Design review: a minibinder against a MarR family protein from Planctomycetes bacterium Poly30

The target was a MarR family protein from Planctomycetes bacterium Poly30, possibly shown as a single domain. MarR proteins are typically DNA-binding transcriptional regulators.

Target sequence: MALKPQDLVVCLQLALPDYPEEWTYPELAGRLKLSISESNAATHRASAARLLTSGSGRSEKPRPVRASLLRFLEGGVPFAFYAHPGEMVRGVPTAHWAPPLSEQLVAMPQSLLVWPSAKGKARGQSLRPLYKTVPEAAAESESLYAALALVDALRVGRQRERKLAMSELSKLLESK

The binder was a 68-residue helical minibinder with a lysine-rich first helix and short loops between its helices.

Starting design: MKKKKKEAKEELKRVFPDYMPYLPFILALRGILKRYKDMSPEDRELFKEIYGFSDEEIEAIRRFIEAQ

The structures and the binding outcomes alike were computed by a model that scores predicted interfaces; nothing here was measured. The model found no settled way for the starting design to sit on the target, so it offered no reliable contacts to build on. Each variant below was compared with the current lead, which at first was this starting design.

The first variant carried D43M, in helix 3 of the binder. The replacement was listed as unfavorable for predicted binding. It exchanged a negatively charged side chain for a longer, uncharged, greasy one. Neither version was placed reliably against the target, so the contacts do not explain the result. D43 stayed.

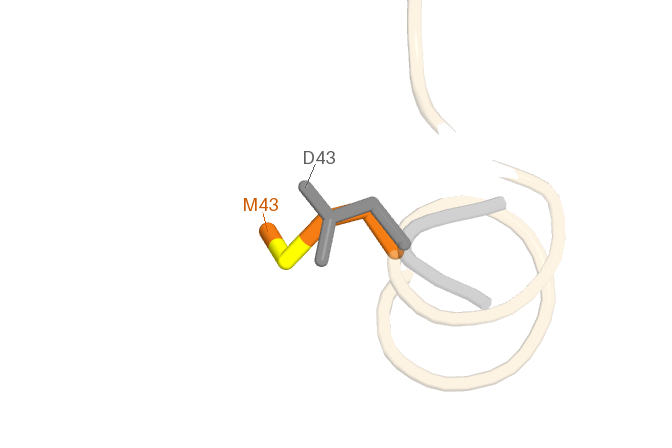
Close-up of D43M, with the old side chain in gray and the new one in orange; no target residue is close enough to be drawn. Only one of the repeated predictions is pictured each time, with dashes for its possible hydrogen bonds; the text follows the consensus of the predictions, so the two can differ.

The next variant combined F25Y and R30K, both in helix 2. Together they seemed to hurt binding, by the model's estimate. Both were mild: F25Y added a hydroxyl to an aromatic ring, and R30K kept the positive charge. With no dependable pose before or after, neither could be singled out as the cause. The starting design remained the current lead.

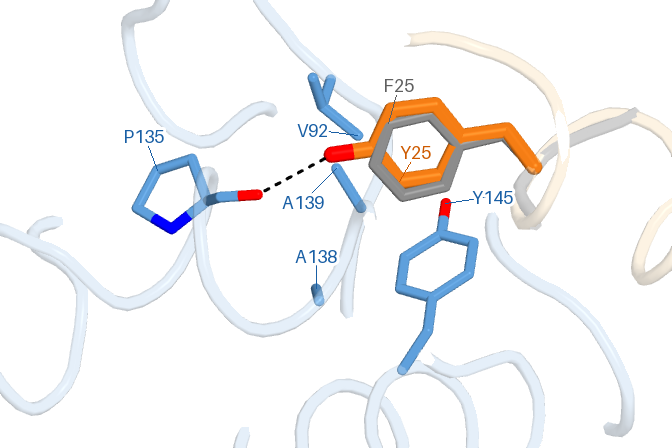
Close-up of F25Y, with target residues V92, P135, A138, A139 and Y145.

A28R, also in helix 2, came next. Verdict: destabilizing for binding, as predicted. The replacement put a long, positively charged side chain where a small methyl group had been. Its bulk or charge may have been unwelcome, but the model gave no trustworthy contacts for either version. A28 was kept.

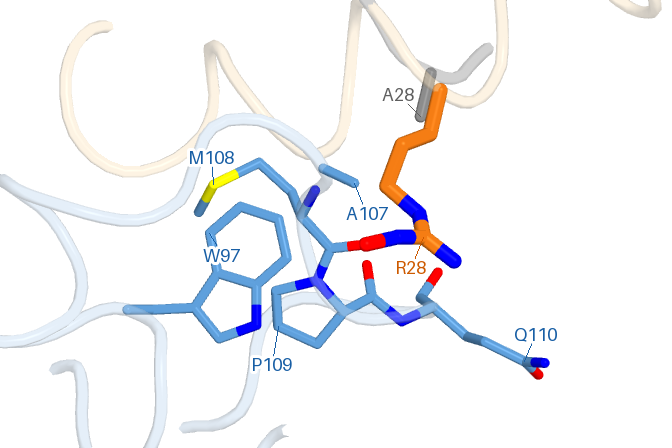
Close-up of A28R, with target residues W97, A107, M108, P109 and Q110.

The following variant paired L23H, in the loop before helix 2, with F25M, at the start of that helix. The pair was listed as favorable for predicted binding, and a usable pose appeared. M25 lay against the target's V92, P93, G120, K121 and A122, while H23 made only marginal contact with V92 and K119. A flexible, greasy methionine plausibly suits this mostly apolar patch, but the two replacements arrived together and the gain cannot be divided between them. Both were carried forward.

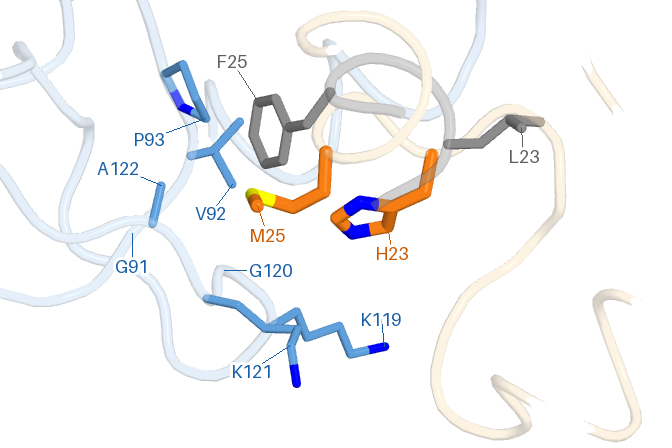
Close-up of L23H and F25M, with target residues including V92, P93, K119, K121 and A122.

A28V, in helix 2, was then combined with F53V, in the loop after helix 3. The pair seemed to help binding, according to the prediction. A28 had touched the target's P93; V28 kept that contact and added Y145. F53 had rested on K121, and V53 kept only a light touch there. A salt bridge between the binder's R30 and the target's E103 also disappeared. The larger apolar side chain at 28 may have contributed, though the pairing leaves that unproven. Both replacements joined the current lead.

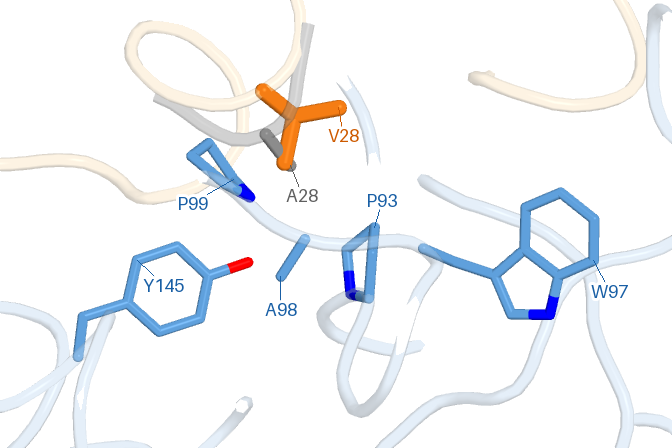
Close-up of A28V, with target residues P93, W97, A98, P99 and Y145.

The next variant held P21D and M39S, in two separate loops. Verdict: strongly destabilizing for binding, again as a prediction. Neither P21 nor M39 had held a steady contact with the target, yet the confident pose vanished with the change. Lost contacts at these positions therefore cannot account for the drop, and the pair does not show which replacement mattered. P21 and M39 were retained.

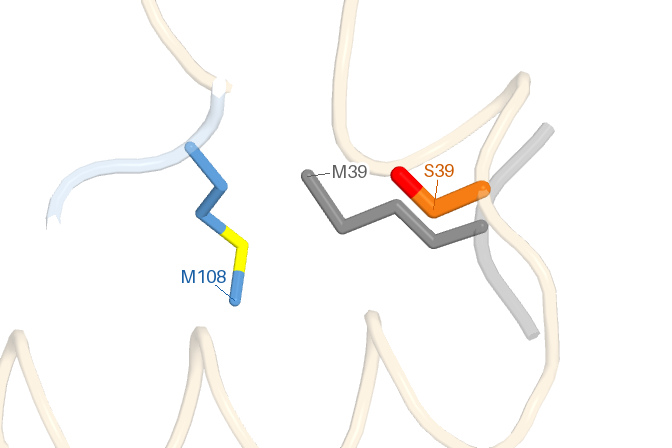
Close-up of M39S, laid onto the earlier design's pose, with target residue M108.

Y51Q, near the end of helix 3, followed. It was listed as markedly unfavorable for predicted binding. Y51 had set its aromatic ring against the target's L112; with Q51 the model no longer found a dependable pose. Glutamine is polar and has no ring, so it was probably a poor substitute beside a leucine. Y51 stayed in the current lead.

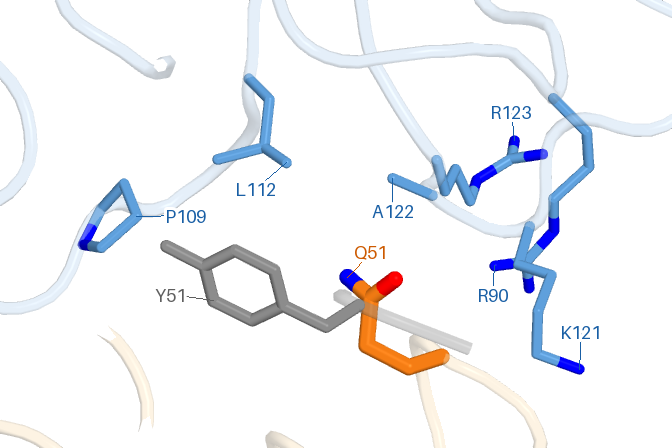
Close-up of Y51Q, laid onto the earlier design's pose, with target residues including R90, L112, K121 and R123.

Two helix 2 replacements, L27F and R30L, were next made together. They seemed to hurt binding in the model. L27 had contacted the target's E142 and Y145, and F27 kept both while reaching S141. R30 had formed a salt bridge with E142, which the uncharged L30 could not form. Elsewhere the binder's D43 gained contact with M108, while F16 lost K121 and Y22 lost E142. The missing charge pair may have contributed, but L27F was changed at the same time. Neither replacement was kept.

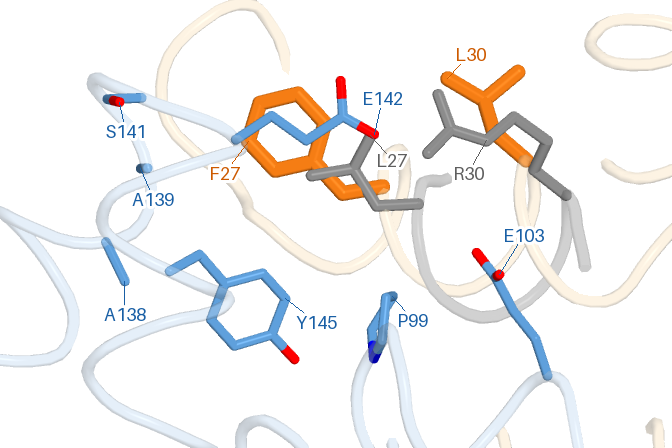
Close-up of L27F and R30L, with target residues including P99, E103, S141, E142 and Y145.

M20E, in the loop between the first two helices, was tried alone. Verdict: stabilizing for binding, as predicted. M20 had only grazed the target's A139, and E20 held no steady contact at all; Y22 also let go of E142. The contacts do not explain the gain. One possibility is that a charged side chain is simply more at ease than methionine in a position largely exposed to water. M20E was carried forward.

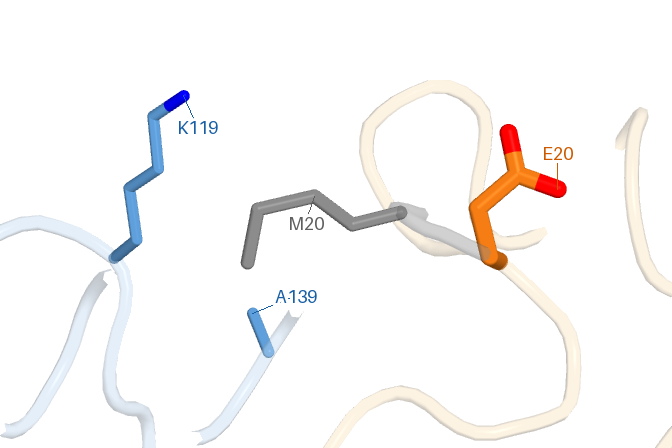
Close-up of M20E, with target residues K119 and A139.

L27F was then tested by itself in helix 2. It was listed as unfavorable for predicted binding. F27 kept the E142 and Y145 contacts of L27 and added P99, so the position itself lost nothing. Its neighbors did: Y22 released E140, P24 released A138 and M25 released A122. The bulkier ring may have disturbed the fit around it. L27 was kept.

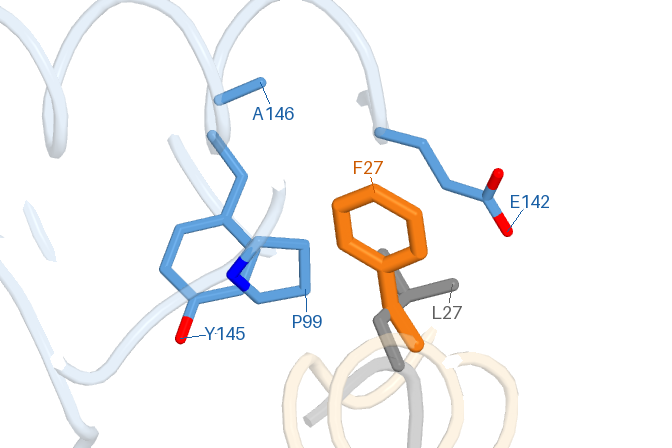
Close-up of L27F, with target residues P99, E142, Y145 and A146.

I50A, in helix 3, came next. It seemed to hurt binding, on the model's account. I50 had covered the target's Q110 and L112, whereas A50 reached only P109. The hydrogen bond between the backbones of residue 50 and R123 survived, so the shortened side chain is the likelier local cause. Y22 traded A139 for S141 and E142, and Y19 lost its contacts with K119 and K121. The current lead held on to I50.

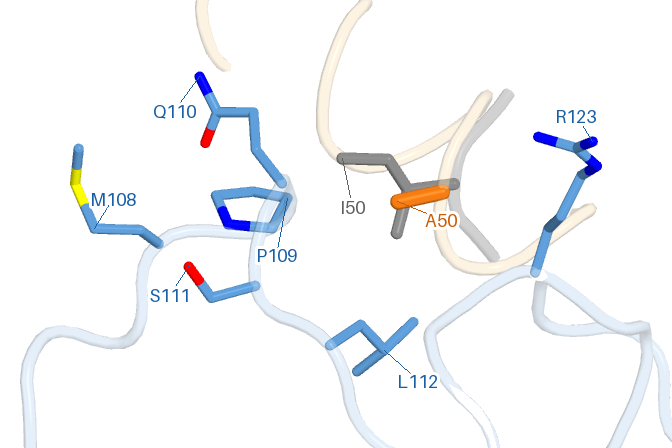
Close-up of I50A, with target residues including P109, Q110, L112 and R123.

G52P, in the loop just after helix 3, was next. Verdict: strongly destabilizing for binding, as predicted. The backbone of G52 had hydrogen bonded to the target's K121; P52 kept only a faint contact there. Proline's ring restricts its backbone and leaves it less able to hydrogen bond, which fits the loss. Y51 gained A122, but Y22 lost A139 and E140, and R30 lost its salt bridge with E142. G52 remained.

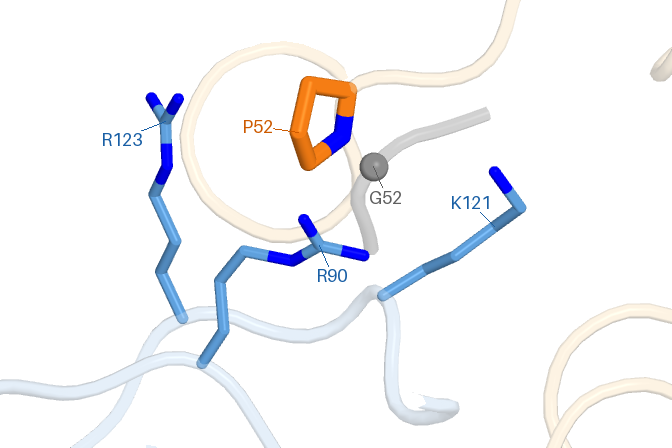
Close-up of G52P, with target residues R90, K121 and R123.

M25F returned an aromatic ring to the start of helix 2. It was listed as unfavorable for predicted binding. M25 had touched the target's P93, K121 and A122; F25 held only K121. The rigid ring probably followed this surface less well than the flexible methionine. A new contact between the binder's D18 and the target's K119 did not make up the difference. M25 was kept.

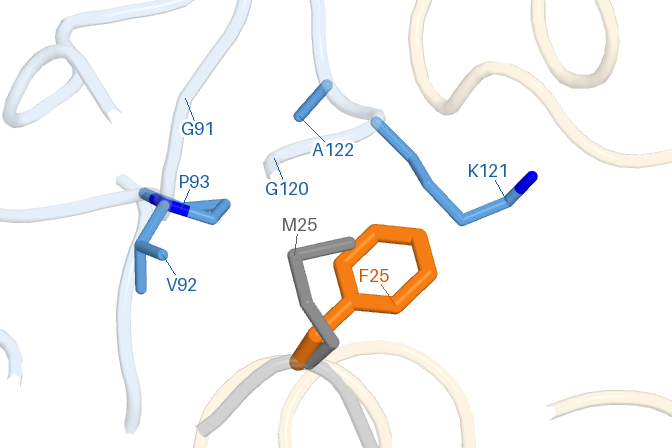
Close-up of M25F, with target residues including V92, P93, G120, K121 and A122.

Y22D, in the loop leading into helix 2, was next. It seemed to help binding, by the model's reckoning. Y22 had rested on the target's A139 and E140, while D22 held no steady contact. The salt bridge between R30 and E142 went too. In return, the side chain of the binder's Y36 hydrogen bonded to the backbone of V106, which may have offset some of the losses, though the contacts do not fully explain the gain. Y22D entered the current lead.

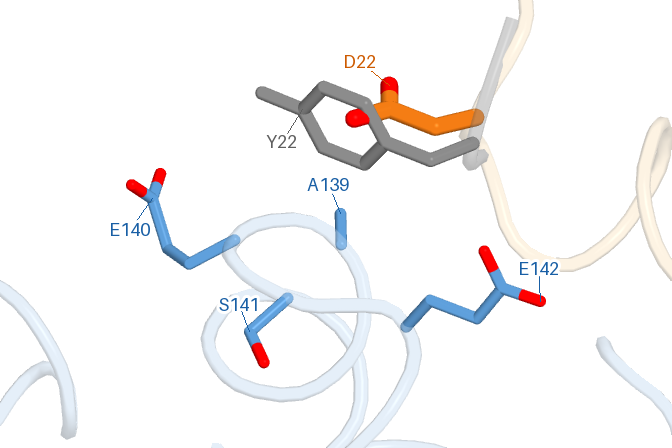
Close-up of Y22D, with target residues A139, E140, S141 and E142.

K2S, in helix 1, was then paired with P24E, at the start of helix 2. Together they were listed as strongly unfavorable for predicted binding. K2 had no steady contact to lose, but P24 had lain against the target's A138, A139 and Y145. The variant had no reliable pose. A negative charge is a doubtful fit for that largely apolar spot, though the pairing prevents a firm assignment. K2 and P24 stayed.

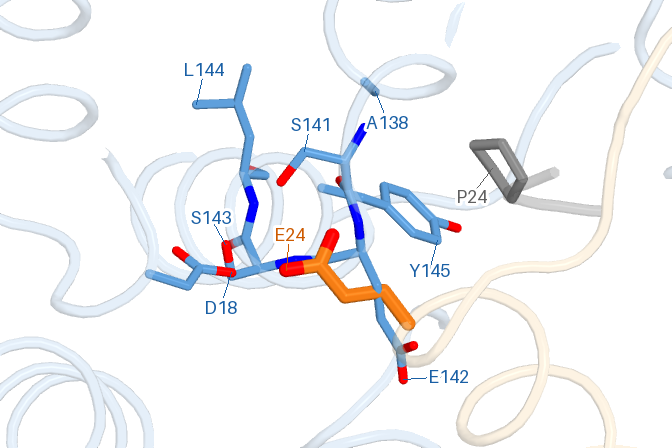
Close-up of P24E, laid onto the earlier design's pose, with target residues including A138, E142 and Y145.

Y51T revisited the end of helix 3. Verdict: strongly destabilizing for binding, as predicted. The tyrosine's contact with L112 was lost along with the confident pose. Threonine is smaller and, like glutamine, lacks an aromatic ring, so this result fits the earlier one at the position. Y51 was kept.

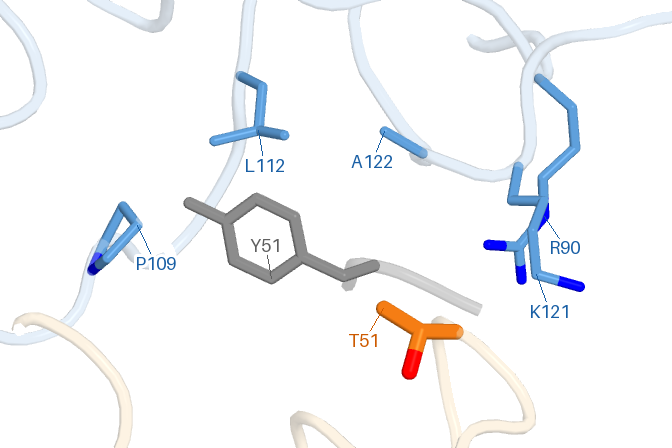
Close-up of Y51T, laid onto the earlier design's pose, with target residues including R90, L112, K121 and A122.

The overall best was therefore the Y22D variant, which carried M20E, Y22D, L23H, F25M, A28V and F53V. It was predicted to bind far better than the starting design, through a confidently modelled interface.

Final design: MKKKKKEAKEELKRVFPDYEPDHPMILVLRGILKRYKDMSPEDRELFKEIYGVSDEEIEAIRRFIEAQ

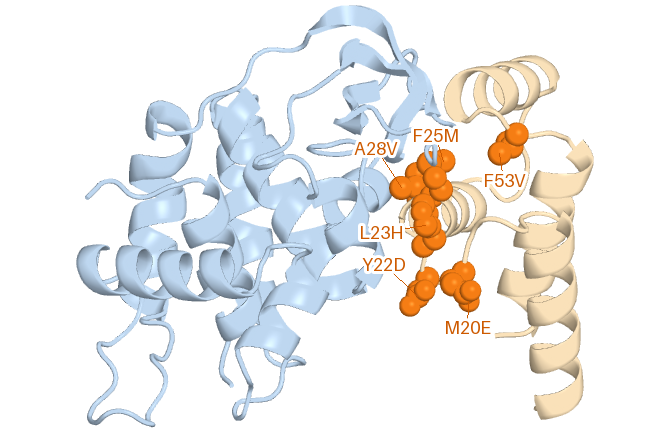
The whole final complex, with the target in pale blue, the binder in pale orange and the side chains that differ from the start as orange spheres.

For this target, the predictions favor a binder that presses two parts of itself against the surface. The first is helix 2, where apolar side chains of the right shape did best. Methionine at 25 was preferred to phenylalanine when tested alone, and leucine at 27 was likewise preferred to phenylalanine. Valine at 28 looked suitable beside P93, P99 and Y145, but it arrived with F53V. P24 covers A138, A139 and Y145; a charge there is best avoided, with the caution that P24E was only tried alongside K2S.

The second is the end of helix 3 and the loop after it. Position 51 wants its tyrosine against L112, since both polar replacements without a ring were predicted to be far worse. Position 50 wants a side chain larger than alanine to cover Q110 and L112. Position 52 should stay glycine rather than proline, keeping the backbone hydrogen bond to K121.

Polar contacts frame these patches in the final model: Y19 and R35 reach the backbones of K119 and E103, E49 pairs with R123, and E57 pairs with K121. None of these four binder residues was varied, so their importance is untested. The salt bridges from R30 look dispensable, because two improved variants lost one. In the loop before helix 2, acidic residues at 20 and 22 were favored over methionine and tyrosine despite making no steady contact, so touching the target more is not always better. P21 and M39 should not be changed together without good reason, even though neither held the target steadily.